# A Minibinder for a Bacterial N-Acetyltransferase

A proline, set in a loop between an arginine and an aspartate, offered a small nonpolar surface amid the charged side chains of this site. The target was a bacterial N-acetyltransferase, possibly a single domain of it, and the binder was an 83-residue miniprotein. All structures and binding effects described here came from computation rather than measurement.

Target sequence: MVAIRPGTLDDLPFLREMLFEAAYWRPGQARPDLEVGLERPDLVYLLADWGRDDDAAVIAVTEAGEAVGAAWFRFWGPEQHSYGYVSPQIPELGIAVRADFRGQGIGHQLIRSILNLAASHGIEQVSLSVEIENLALNLYQQHGFEPVQKNPKDWVMVASLENSPGSN

Starting binder: GYNFNLRFDSGASSPEEYKRNLVEEMKEAVEESGFFENEEFREEFSESQVKMVLAWFDFAGKQLEGEDKEEIEELKERFEELV

Predicted complex (target, then binder):
């Protein structure tokens, strides 16, 4: 059983672990050490200077207080962004759950929580990129993400948010 | 216009396979894309896209040794001459 809490700056080391999990998602792929893996040019800047006013994260924690998953978003611009970029008004979402804790509905809890948080701050849409072979595609579709660009290896997807009172 | 976005996704199951995929991905990104043959395509690269490609060459060079490293470094030099 996990609870979802807001992320703080102290969670940055855990967010780095989750970024690594999201990037190296393929079953059985060879994985470098985390430090080397996060020096990839397309990853190295994604959490740089984390903690800006418009950054947001939620953390899934066990009853013992162990962090086991996260969802987060950041706003980007045309000169620097990731694969899920659509516009400066639409933040890009990242999400991951530790391997030992997958398959327990934690991804659903994280997505609901981060989308509710975004909506509570007046954000109208959130975007992401998902590689077509990644089973997370099913998770995103169930939470209202629709493809807006279908590339050969990945889809850019957007969820349109409703201004809902309170979170679940 | 083409959106030049390098996304390295090797699916590799061993360090040796990873290194081969890295060389192949870089070659696909600049040689097979038509970068060297098509001036209009080169003109569509933004300054940030050029910096990203150069960063990938540097990252690849750090991972590679021997002939593979030399090949990637030569490819980087050819890229730099045209940007």
């Amino acid at each position: 059983m996990v609870a979802i809490r807001p992320g703080t700056l102290d969670d940055l080391p855990f967010l780095r672990e989750m970024l690594f999990e999201a990037a190296y998602w393929r079953p059985g792929q060879a994985r470098p050490d985390l430090e080397v893996g996060l020096e990839r040019p397309d990853l190295v800047y994604l959490l740089a200077d984390w903690g800006r006013d418009d950054d947001a994260a939620v953390i899934a924690v066990t009853e013992a207080g162990e962090a086991v998953g996260a969802a987060w978003f950041r706003f980007w611009g045309p000169e620097q962004h990731s694969y899920g970029y659509v516009s400066p008004q639409i933040p890009e979402l990242g999400i991951a759950v530790r391997a030992d804790f997958r398959g327990q509905g934690i991804g659903h809890q994280l997505i609901r929580s981060i989308l509710n948080l975004a909506a509570s701050h007046g954000i109208e849409q959130v975007s992401l990129s998902v590689e077509i072979e990644n089973l997370a595609l099913n998770l995103y579709q169930q939470h209202g993400f629709e493809p807006v660009q279908k590339n050969p290896k990945d889809w850019v997807m957007v969820a349109s948010l409703e201004n809902s009172p309170g979170s679940n | 216009g083409y959106n030049f976005n390098l996304r390295f996704d090797s699916g590799a199951s061993s360090p040796e396979e990873y290194k081969r995929n890295l060389v192949e991905e870089m070659k696909e990104a600049v040689e097979e894309s038509g970068f060297f043959e098509n001036e209009e395509f080169r003109e569509e690269f933004s300054e940030s896209q050029v910096k990203m490609v150069l960063a990938w060459f540097d990252f690849a060079g750090k991972q590679l040794e021997g002939e593979d490293k030399e090949e990637i470094e030569e490819l980087k030099e050819r890229f730099e001459e045209l940007v």

In the starting model, the binder's third helix lay against the target's E39, R40, P41 and D42. A loop near the binder's N-terminus reached the target's R26, A30, Y83 and D154. Each round made substitutions in the running best, initially this design, and was compared with it.

Round 1. N5L+L6G+S14T altered the binder's N-terminal loop. N5 had rested against target Y83, L6 had hydrogen-bonded to it through the backbone, and S14 had grazed target A30. The set was likely a wash for binding and was not kept. L5 found no lasting contact, T14 still grazed A30, and G6 preserved the hydrogen bond, which needed no side chain.

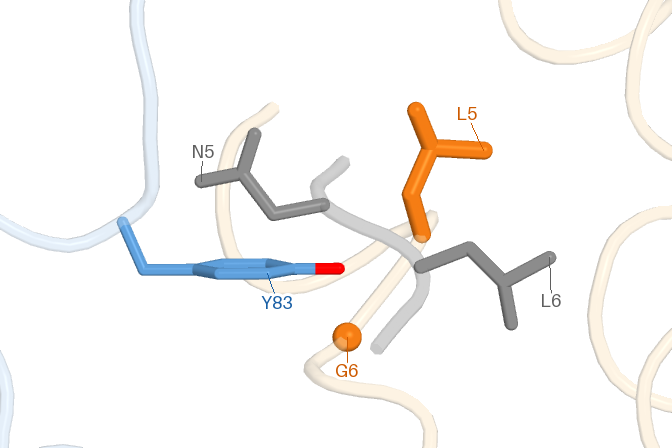
L6G and N5L near target Y83, with old side chains gray, new ones orange and target residues blue. The close-ups each come from a single predicted structure, whose polar contacts are dashed; a bond that most other predictions lack is treated as absent in the text.

Round 2. R7E+A55L+F59L changed both contact regions. R7 had packed against target Y83 and E131, hydrogen-bonded to S129 and formed a salt bridge with D154. A55 had touched target P41, and F59 had covered target E39, R40 and P41. With these substitutions, the binder's predicted hold loosened sharply, and they were dropped. No reliable pose emerged. A glutamate facing E131 and D154 would plausibly be repelled, but either leucine could have shared the blame.

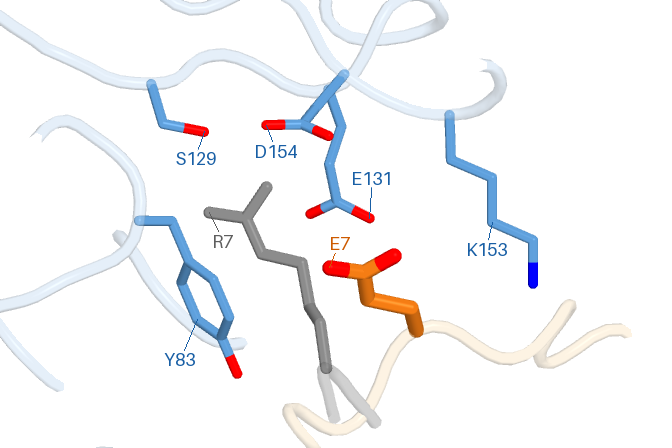
R7E laid onto the earlier design's pose, beside target Y83, S129, E131 and D154.

Round 3. F59K alone replaced the ring that lay across target E39, R40 and P41. The predicted direction of binding was steeply downward, so F59 stayed. The variant could not be placed with confidence. Although lysine might have paired with E39, a flexible, charged chain was probably a poor substitute for a flat face against proline.

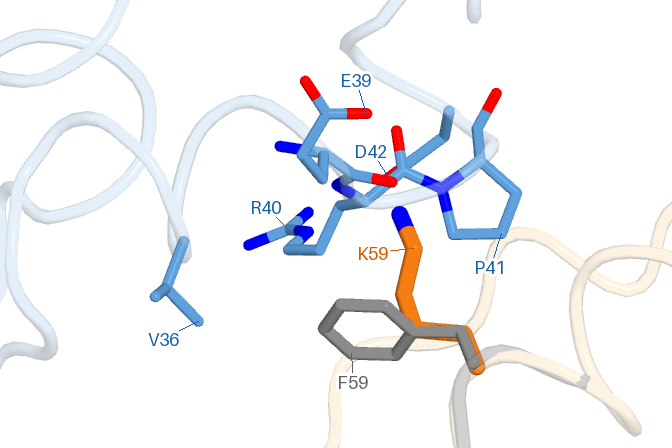
F59K laid onto the earlier design's pose, near target E39, R40, P41 and D42.

Round 4. S10T added a methyl group to a binder loop residue with no consistent target contact. It was likely an improvement, and the variant became the running best. T10 only brushed target R26, which hardly explained the gain. Its branched side chain may have steadied the loop.

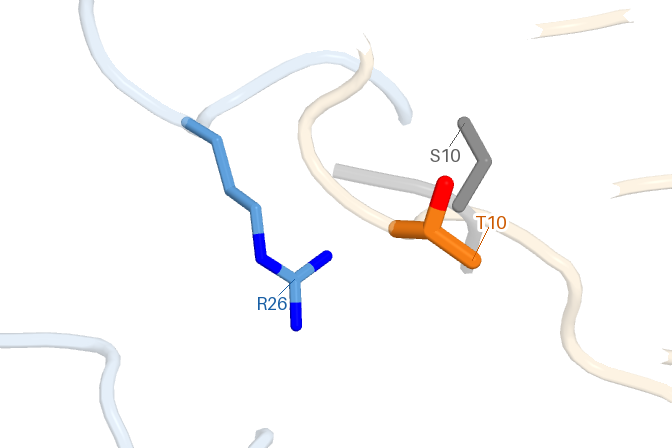
S10T beside target R26.

Round 5. S48I+F59V changed the binder's third helix, where S48 had hydrogen-bonded to target E79 and F59 had covered target E39 through P41. With both present, the modelled grip weakened greatly, and the pair was discarded. No trustworthy pose was found. Isoleucine lacked the hydroxyl and valine lacked the ring's reach, though their effects could not be separated.

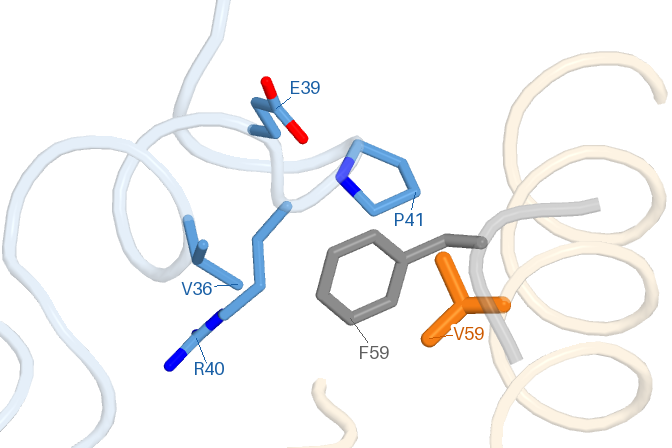
F59V near target V36, E39, R40 and P41.

Round 6. R7Y+E25D changed two binder residues engaged in salt bridges, R7 with target D154 and E25 with target K153. Predicted binding moved downward, and neither substitution was retained. Y7 packed against K153 and D154 and hydrogen-bonded to the latter, but offered no positive charge. The shorter D25 lost touch with the target, and binder L6 lost its bond to target Y83. Giving up the charge pairs was a plausible cause.

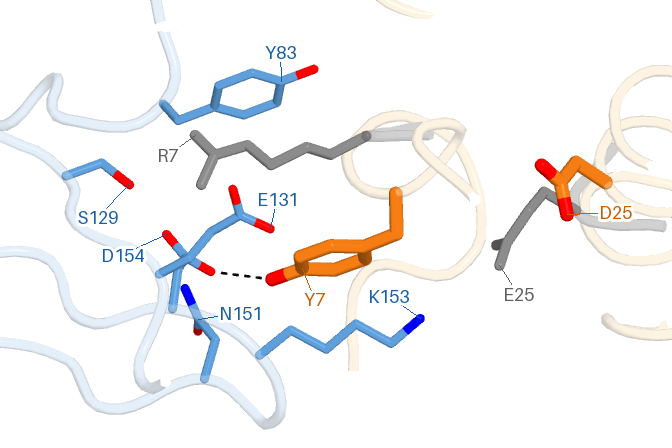
R7Y and E25D, with target Y83, E131, K153 and D154.

Round 7. E47P+K51R+A55G fell in the binder's third helix. Of the old residues, only A55 had a steady contact, with target P41. The combination was predicted to make little difference and was set aside. P47 packed against target P78 and E79, and R51 hydrogen-bonded to the E79 backbone. However, G55 only skimmed P41, binder M52 left it, and binder F59 left target E39. These and other contact changes may have cancelled out.

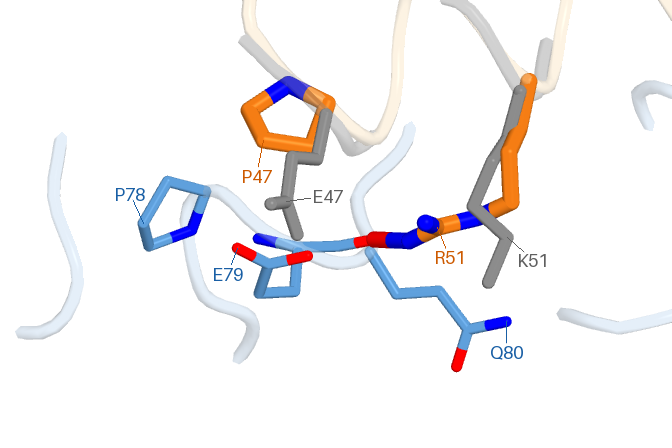
E47P and K51R near target P78, E79 and Q80, with the old binder laid onto the new pose.

Round 8. M52T+F59W replaced two binder residues that touched target P41, with F59 also contacting target E39 and R40. Given this pair, the predicted hold tightened, and the variant became the running best. T52 made no lasting contact. W59 kept the ring's packing and added a hydrogen bond to the backbone of target V36, something an indole NH can supply and a phenyl ring cannot. Elsewhere, binder F8, D9 and Y18 settled against target R40, R26 and P32, respectively. Tryptophan seemed the likelier contributor, though this round did not isolate it.

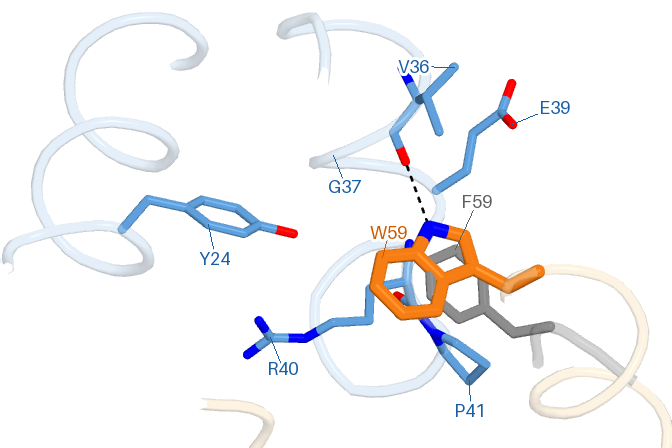
F59W among target V36, E39, R40 and P41.

Round 9. L6D+F8N+P15A removed nonpolar side chains near the binder's N-terminus. L6 had made a backbone bond to target Y83, F8 had leaned on target R40, and P15 had grazed target A30. Computed binding fell steeply, and the set was rejected. The pose shifted, none of the new residues held a steady contact, and binder R7 lost target Y83, S129 and D154. Together, the substitutions may have undone the loop shape that positioned R7.

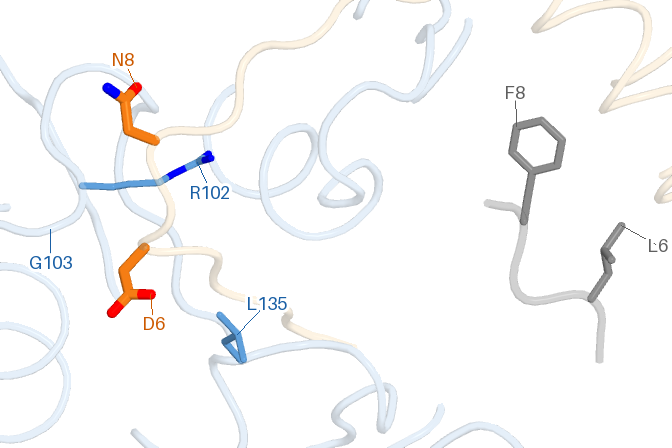
L6D and F8N with target R102, G103 and L135, the old binder laid onto the new pose.

Round 10. W59F restored phenylalanine where the binder's tryptophan had bonded to target V36 and covered E39 through P41. This was likely a setback for binding, and W59 remained. F59 touched all those residues but made no hydrogen bond, while binder F8 and D9 lost their packing on target R40 and R26. The single reversal showed that tryptophan itself mattered in the model, probably through its broader ring and its NH.

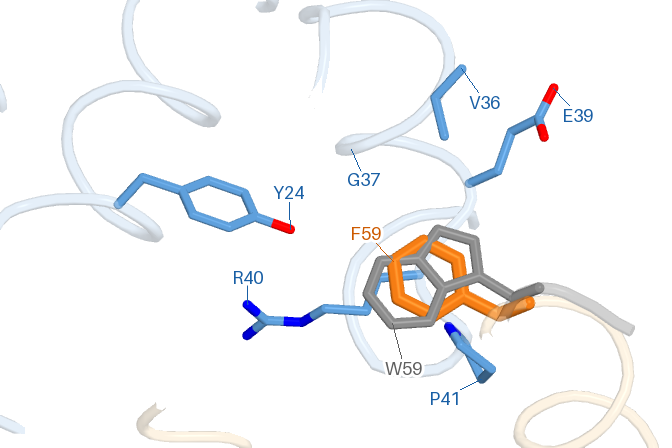
W59F beside target V36, E39, R40 and P41.

Round 11. N3P+W59Y changed binder N3, which had no steady target partner, and W59, which had spanned target V36 and E39 through P41. The expected hold slackened greatly, and the pair was dropped. P3 gained no contact. Y59 kept E39 and P41 but lost R40 and the V36 bond, and the packing gained by binder F8, D9 and Y18 disappeared. Tyrosine was the likelier cause, although the proline could not be excluded.

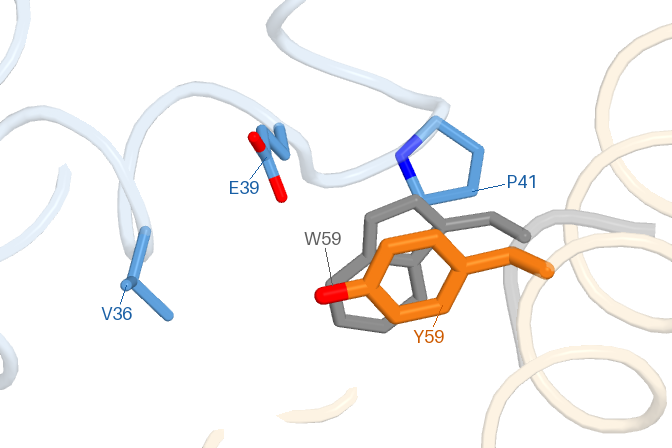
W59Y near target V36, E39 and P41, with the old binder laid onto the new pose.

Round 12. Q63L put a hydrophobic side chain where the binder's glutamine had rested against target V36. Predicted binding turned sharply downward, so Q63 was retained. L63 still packed against V36, while binder L6 lost its bond to target Y83 and binder F8 left target R40. The local contacts did not explain so large a loss.

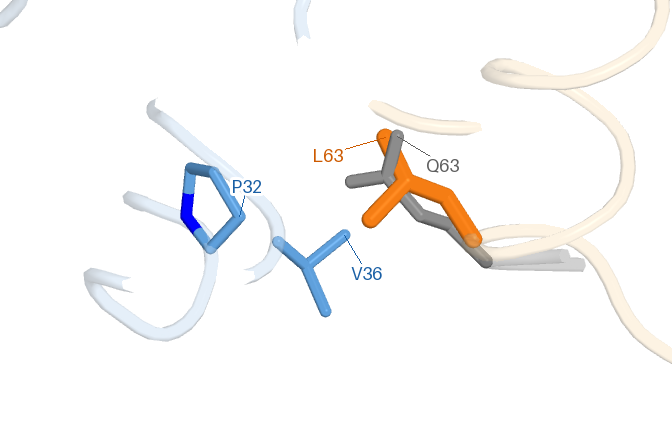
Q63L near target P32 and V36.

Round 13. N5D+S48A+K51R combined a loop substitution with two in the third helix. Binder N5 had packed against and hydrogen-bonded to target Y83, whereas S48 and K51 had no steady contacts in this design. The set was likely an improvement and became the running best. A48 and R51 remained unengaged. D5 packed against target Y83 and K153 and made a backbone hydrogen bond with K153, despite lying near the like-charged target D154. Binder R7 gained a backbone bond with K153, and binder D9 bonded to target Q29. The L6 bond to Y83, the R7 bond to S129 and the F8 contact with R40 were lost. The loop's new fit may have helped, but no substitution was isolated.

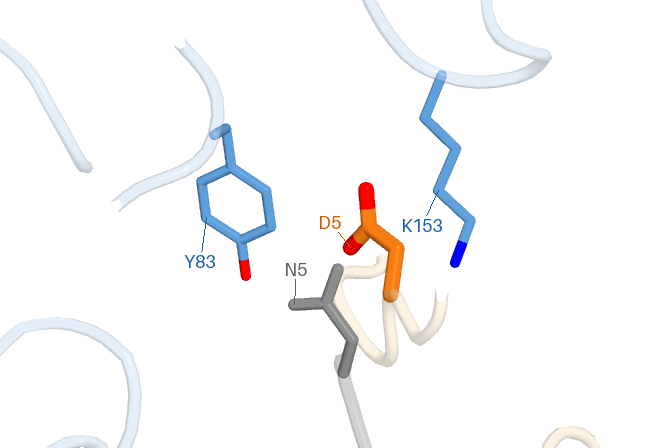
N5D beside target Y83 and K153.

Round 14. W59Y, this time alone, replaced the indole that bonded to target V36 and covered E39 through P41. With tyrosine present, the predicted hold loosened markedly, and W59 was kept. Y59 touched the same residues without the hydrogen bond, and binder D5, R7 and D9 lost contacts with target Y83, K153 and Q29, respectively. Its hydroxyl was apparently misplaced to stand in for the indole NH and may have carried a cost of its own.

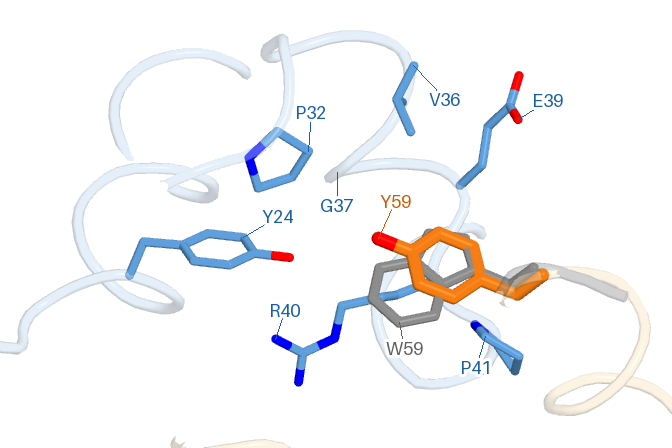
W59Y among target V36, E39, R40 and P41.

Round 15. G11A added a methyl group to a binder glycine that had lightly touched target Q29. The computed effect on binding was downward, and G11 stayed. A11 still grazed Q29, but binder D9 lost its packing on target R26 and its bond to Q29. The loop may have needed a backbone conformation that glycine adopts more easily.

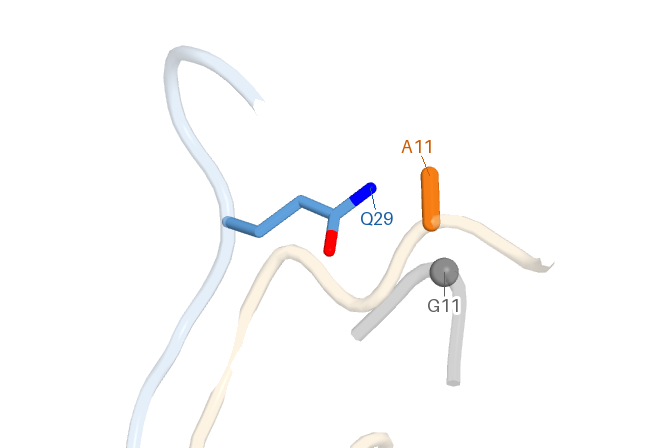
G11A beside target Q29.

The best design overall came from round 13 and carried N5D+S10T+S48A+K51R+M52T+F59W. It was predicted to bind far better than the start, with a confidently modelled interface.

Final binder: GYNFDLRFDTGASSPEEYKRNLVEEMKEAVEESGFFENEEFREEFSEAQVRTVLAWFDWAGKQLEGEDKEEIEELKERFEELV

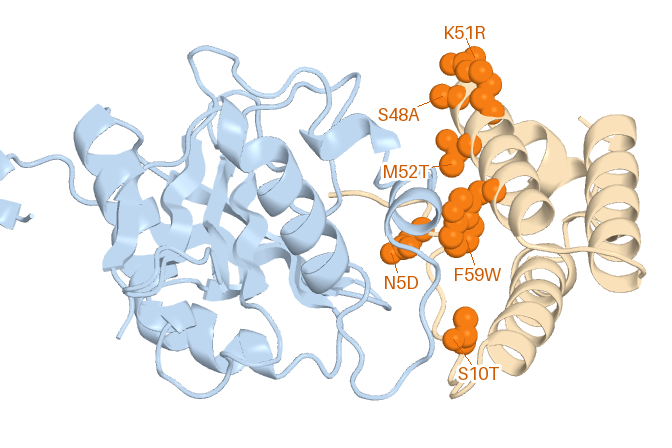
The final complex, with the target pale blue, the binder pale orange and side chains that differ from the start as orange spheres.

The predictions favored two anchoring regions. In the binder's third helix, position 59 called for tryptophan, covering target E39, R40 and P41 while bonding to the V36 backbone. Phenylalanine was weaker there, and tyrosine and lysine fared very poorly, as did combinations containing leucine or valine. Binder A55 and W56 completed the packing around P41, K62 paired with target E39, and glutamine was preferred to leucine at 63. Binder Y18, in the first helix, added packing on target P32.

In the binder's loop, the predictions favored a positive R7 facing target E131 and D154, an acidic D9 facing target R26, threonine at 10 and glycine at 11. D5 lay against target Y83 and K153, and A12 made a backbone bond with target A30. The changes to avoid were those that removed charge pairs, stripped several nonpolar residues from the loop at once or replaced the indole, even when much of the local packing appeared to survive.